The binder covers a largely helical surface of a nucleotidyltransferase domain-containing protein from the DPANN group. Exposed hydrophobic side chains lie there among arginines and lysines, bordered by strand and loop residues that include aspartates.

Target sequence: MMSLINIIKTNKDIRKIFGKKELVIIEKQLLGVSLTQSEKNRLSRDIRKKFEVIKKLAAEDSELKKGADIKNKIAETKEIILNDTLHSKIKRIILFGSAAQNELTLFSDIDVAVEFSETNLNEATQFRIRVMGRTTKRVDVQVYNILPEKIKKEIDSKGKILYEQNKRQN

Starting minibinder, 73 residues long: MTEEEIEQRIDEDFDIMDVLAGGIRITKAAMREAAEELGDDSPAAIAAGRLLQLLESQYKFYDQDVLNLEAML

Predicted starting complex, target first:
Amino acid sequence: MMSLINIIKTNKDIRKIFGKKELVIIEKQLLGVSLTQSEKNRLSRDIRKKFEVIKKLAAEDSELKKGADIKNKIAETKEIILNDTLHSKIKRIILFGSAAQNELTLFSDIDVAVEFSETNLNEATQFRIRVMGRTTKRVDVQVYNILPEKIKKEIDSKGKILYEQNKRQN
Amino acid sequence: MTEEEIEQRIDEDFDIMDVLAGGIRITKAAMREAAEELGDDSPAAIAAGRLLQLLESQYKFYDQDVLNLEAML
């Protein structure tokens, strides 16, 4: 009981599985708060079915427990970014989100942010198109410079540096 | 605004965000596919990238609106 509340409140990738409204319904149910009829319907028809599917998929998780594959995907992404035409402007490449906190789930993306010395929206958008066209589908590449300040603070406080200009990191 | 009105607005924002999240997922896939098959400078890839940026901006706007409304409770 308490561990499920902790998971839905703290796991950064829970929103890739459940909508915010679904998470509110789950929390109400766990705490014994009354649900509206609409909320009861979503609980029984949608939310519980997601749990059942996830349980079945997790039973086959040996195919996804290849940690070397995740590490390889991160390394490949780093190489693609550093080989881009904008490579000389890159200050940092930062792994963030659930991968940075070792909290990856079955449906989690690998979140990577790239900080440039300077950039603009058009250049940033073109960079994302080039890089994401070459990375695996599980990787989401963001440009730090154009992100809202709230997200930048999350990256700075919880991110794992994969590359930093003037430093060698493997 | 009453607590009920605030909670109603929050529910509406959640519904919008769920739609935007679906659109973002689809648009990322379209952008990735267009870049792979047609080239990263193709009109299709560029259009998908611009739409993705717009959708992400809208999602962040409603995420902030929810936080603001929750602070009113």

All structures and binding outcomes described here come from computation, and none has been measured.

In the starting design, binder helix 1 brings K28, M31 and R32 to the stretch of target from I129 to D140, and the binder's loop residue D40 rests against target I129 and R130. Along binder helix 2, Q53, E56 and K60 meet target L121, R128 and P148 respectively, while D63 and L67 reach target K150. Each step makes a mutation in the template, meaning the best design so far, and is judged against it.

## Step 1: A45S

A45S is predicted to diminish binding. The alanine, in binder helix 2, only grazes target I129, and the serine variant cannot be placed reliably on the target. A hydroxyl may be unwelcome beside the isoleucine, and serine also favors helices less than alanine does.

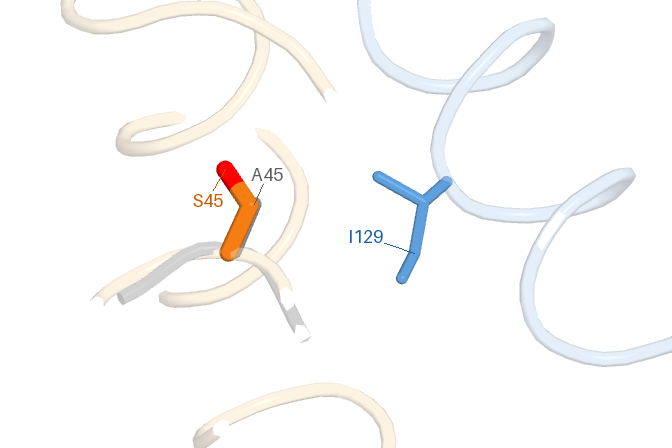
A45S beside target I129, with the old side chain in gray, the new one in orange and the target in blue. Only one of the repeated predictions is pictured each time, with dashes for its possible hydrogen bonds; a bond that most other predictions lack is treated as absent in the text.

## Step 2: D63E

D63E leaves predicted binding about the same. In binder helix 2, D63 forms a salt bridge with target K150, whereas the longer glutamate finds no lasting partner. A new hydrogen bond from binder Q53 to target R128 may offset the loss. The template keeps D63.

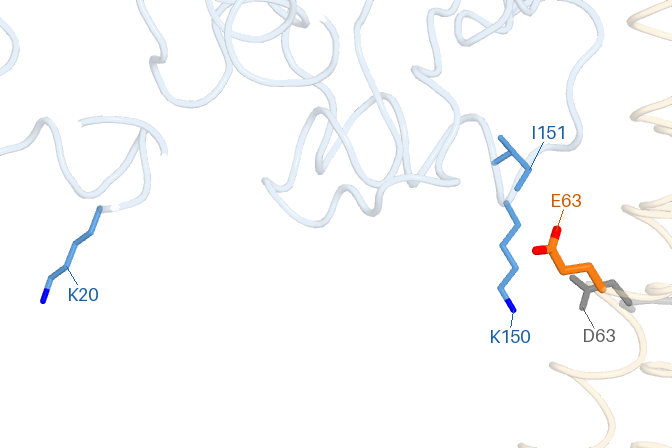
D63E with target K20, K150 and I151.

## Step 3: R32M

With R32M, binding is predicted to diminish. From binder helix 1, R32 hydrogen bonds to the backbone of target M132, T135, T136 and V139, bonds additionally to T135, and lies against M132 and K137. Methionine's side chain cannot donate these hydrogen bonds, which may be why the variant has no dependable modelled position.

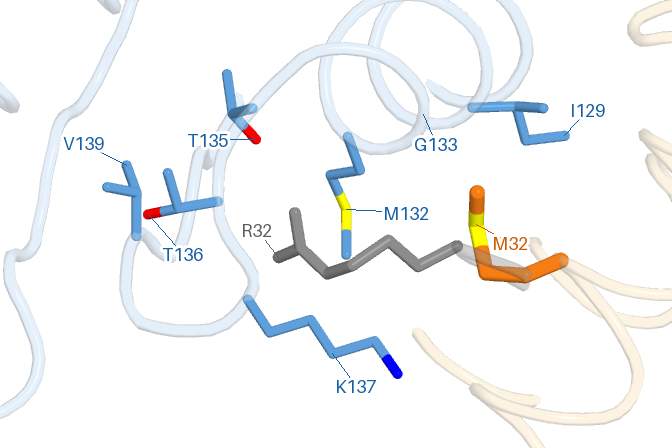
R32M among target I129, M132, G133, T135, T136, K137 and V139.

## Step 4: R32L

R32L is also predicted to diminish binding. The arginine's network with the target backbone gives way to a branched hydrocarbon, and the binder's placement is again uncertain. Together, the two replacements suggest that hydrophobic bulk cannot stand in for the guanidinium group, and R32 stays.

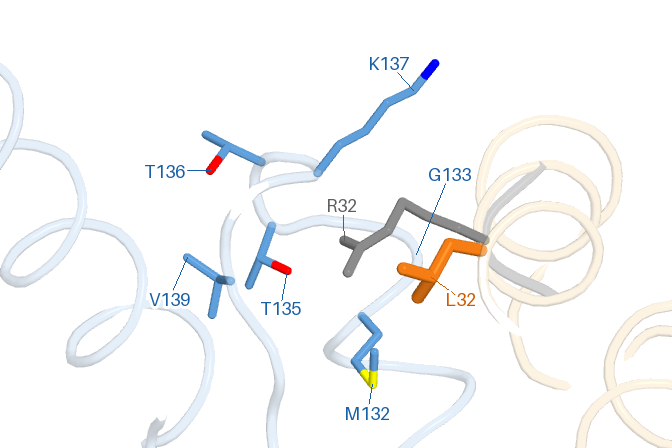
R32L laid onto the template's pose, near target M132, T135, T136, K137 and V139.

## Step 5: L52H

The prediction for L52H is diminished binding. L52, in binder helix 2, makes only glancing contact with target R128, and the histidine variant yields no trustworthy complex, so the contacts explain little. Leucine may help hold the binder's own helices together.

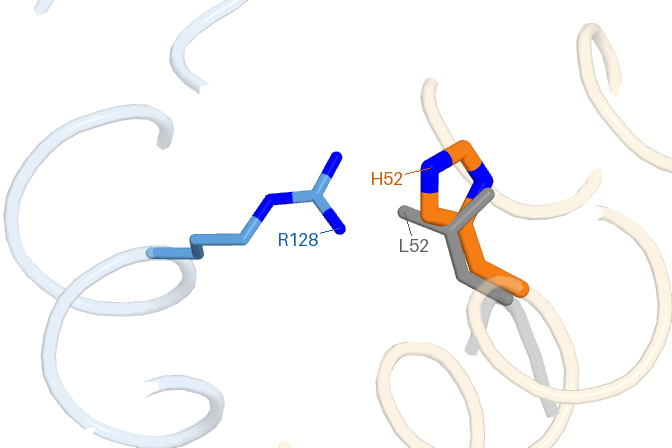
L52H superimposed on the template's pose, beside target R128.

## Step 6: K60W

K60W is predicted to boost binding greatly. Where the lysine in binder helix 2 rests only on target P148, tryptophan spreads across L147, P148 and I151. Binder E56 also gains a hydrogen bond to target Q142. The broad indole probably suits this nonpolar patch better than a flexible, charged chain does, especially with target K150 nearby. This variant becomes the template.

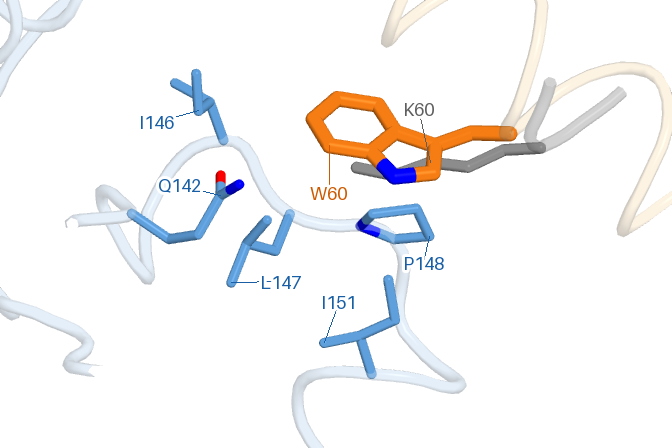
K60W with target Q142, I146, L147, P148 and I151.

## Step 7: L67D

Adding L67D is predicted to boost binding further. Near the end of binder helix 2, leucine simply leans on target K150, while aspartate forms a salt bridge with it. Answering the lysine's charge appears to be worth more than covering its hydrocarbon stem. The template now carries K60W/L67D.

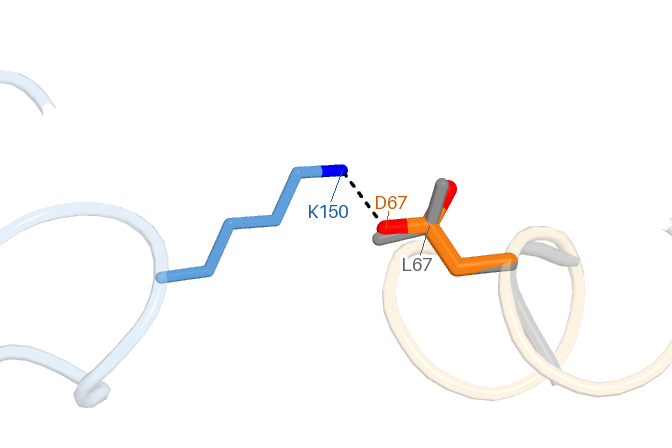
L67D beside target K150, with the previous binder laid onto the new pose.

## Step 8: M31W

M31W is predicted to diminish binding sharply. The methionine in binder helix 1 nestles against target I129 and M132. Tryptophan keeps both partners and adds target R128, and binder R50 gains a hydrogen bond to target N122, so the contacts alone do not explain the drop. The rigid ring may fit poorly where flexible methionine adapts. M31 is retained.

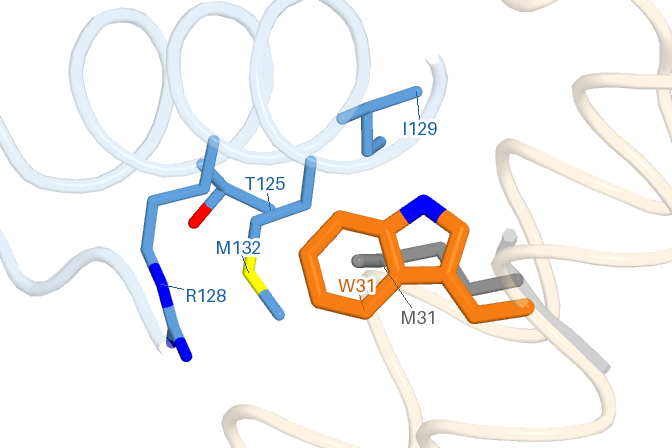
M31W with target T125, R128, I129 and M132.

## Step 9: E7Y

Predicted binding hardly moves with E7Y. Neither glutamate nor tyrosine holds a contact with the target from this early part of binder helix 1, so the ring presumably has nothing to cover. The mutation is not carried forward.

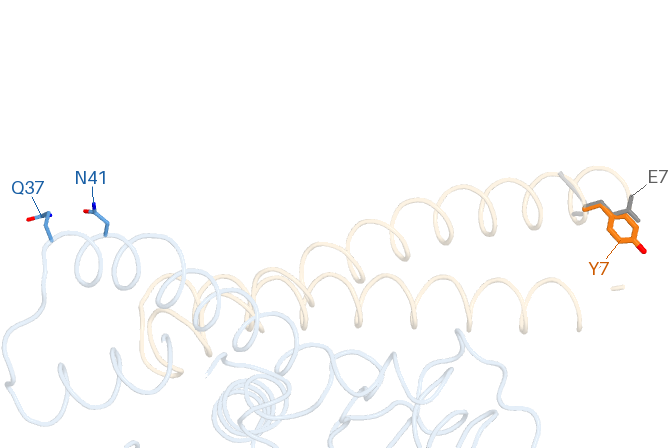
E7Y with target Q37 and N41.

## Step 10: R50Y

R50Y is predicted to diminish binding. The arginine in binder helix 2 just brushes target N122 and T125, whereas tyrosine hydrogen bonds to N122 and sits against T125. These closer contacts do not account for the result. Arginine might help stabilize the acidic binder itself, and it remains in the template.

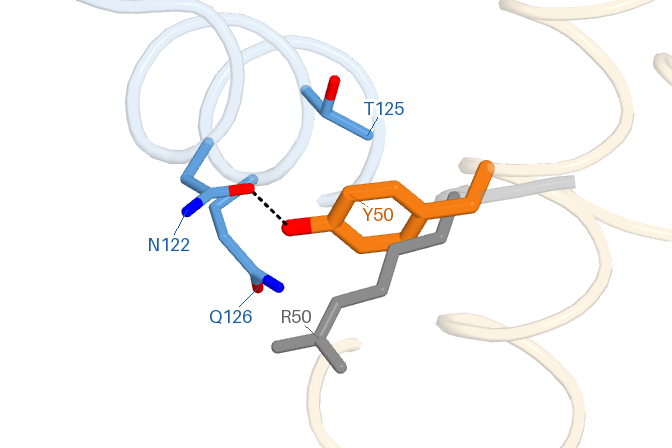
R50Y near target N122, T125 and Q126.

## Step 11: A45L

Binding is predicted to diminish greatly with A45L. Leucine presses on target I129, which alanine only skims. Elsewhere, binder I46 gains contact with target Q126 and binder W60 with target Q142, but binder K28 loses its packing against target M132, as does binder M31 against target I129. The larger side chain seems to wedge helix 1 away. Taken with A45S, this suggests that the position needs to be both small and nonpolar.

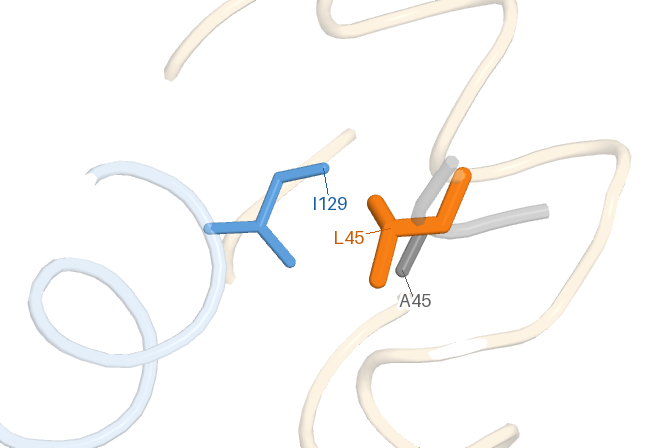
A45L beside target I129.

## Step 12: V19I

V19I makes no appreciable difference to predicted binding. The mutation lengthens a branched hydrophobic side chain in binder helix 1 by one carbon, and neither version engages the target consistently. The template keeps valine.

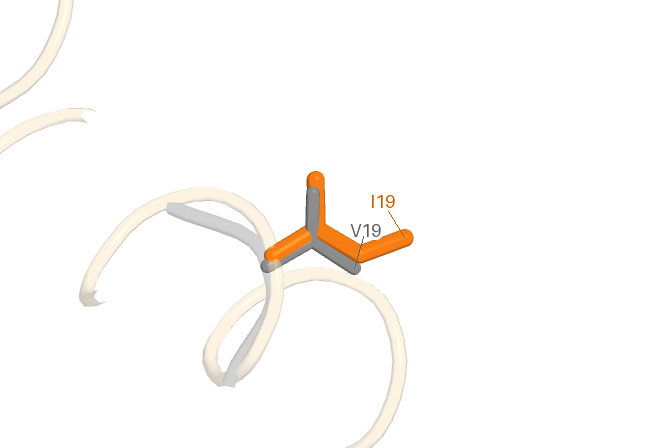
V19I, with no target residue close enough to draw.

## Step 13: K28I

K28I is predicted to diminish binding. In the current template, this helix 1 lysine forms salt bridges with target D109 and D140 and lies along M132. Isoleucine scarcely reaches M132 and D140. An unfavorable approach between binder E56 and target D140 also disappears, but that relief apparently does not repay the lost salt bridges. K28 stays.

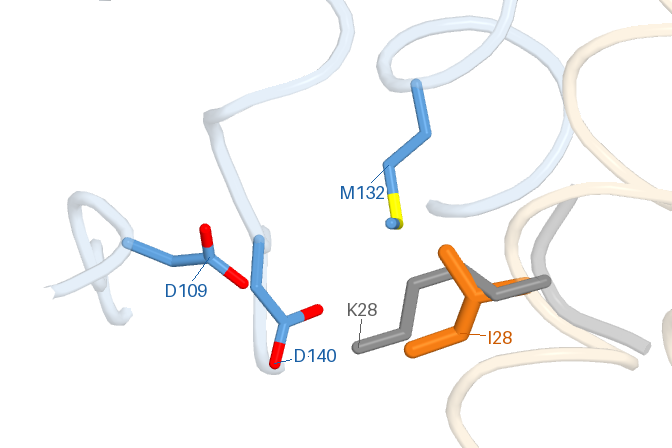
K28I with target D109, M132 and D140.

## Step 14: Q64E

With Q64E, predicted binding is essentially unchanged. Neither side chain at this position in binder helix 2 keeps hold of the target. Extra negative charge in the neighborhood of target K150 seems to offer little without a direct pairing, and the template retains Q64.

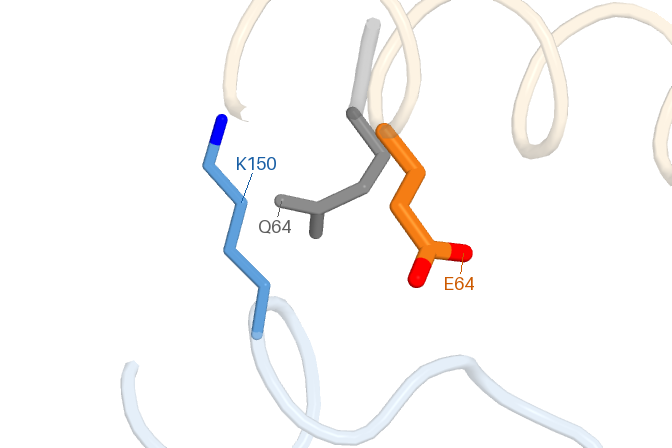
Q64E with target K150.

## Step 15: E37K

E37K is predicted to leave binding much as it is. The mutation reverses a charge in binder helix 1, but neither glutamate nor lysine has a persistent partner on the target, which probably explains the indifference. The template is unchanged.

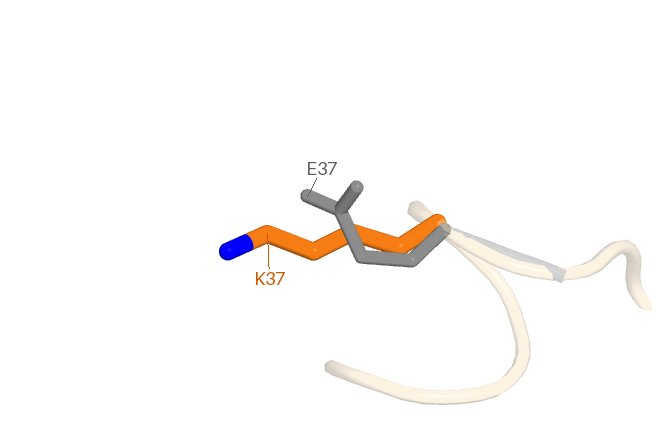
E37K, with no target residue near enough to appear.

## The best design and what the target wants

The best design overall is K60W/L67D, which is predicted to bind far better than the start and has a confidently modelled interface.

Its sequence: MTEEEIEQRIDEDFDIMDVLAGGIRITKAAMREAAEELGDDSPAAIAAGRLLQLLESQYWFYDQDVDNLEAML

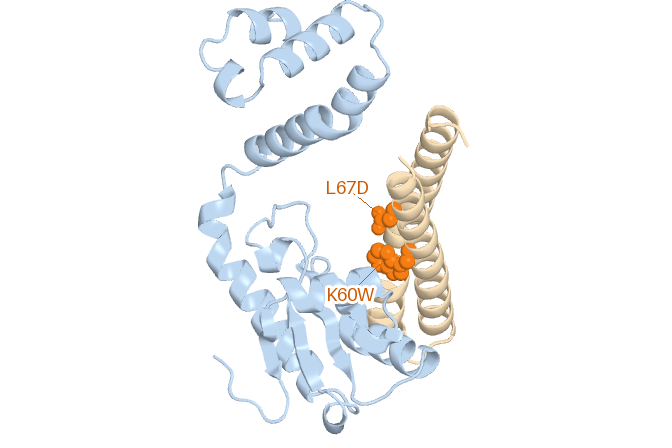
The whole final complex, with the target in pale blue, the binder in pale orange and the side chains that differ from the start as orange spheres.

On binder helix 1, the predictions favor a lysine at position 28 to pair with target D109 and D140, a flexible hydrophobic methionine at 31 against target I129 and M132, and an arginine at 32 to hydrogen bond to the target backbone between M132 and V139. On helix 2, they favor a small, nonpolar alanine at 45, a large aromatic at 60 over target P148, and an aspartate at 67 that joins binder D63 in pairing with target K150. Binder R50 and L52 also fare better than the replacements tried, although their contacts are light.

The modelled interface further includes binder D40 against target I129, R130 and R134, binder Q53 against target L121, and binder E56 with target R128 and Q142, though no step tests these positions.

The predictions argue against hydrophobic replacements for binder K28 or R32, extra bulk at 31 or 45, and polar residues at 45 or 52. The mutations at positions that make no lasting contact (7, 19, 37 and 64) change little. Added contact is not enough by itself: a larger side chain is favored at the target's P148 patch but strongly disfavored beside its I129.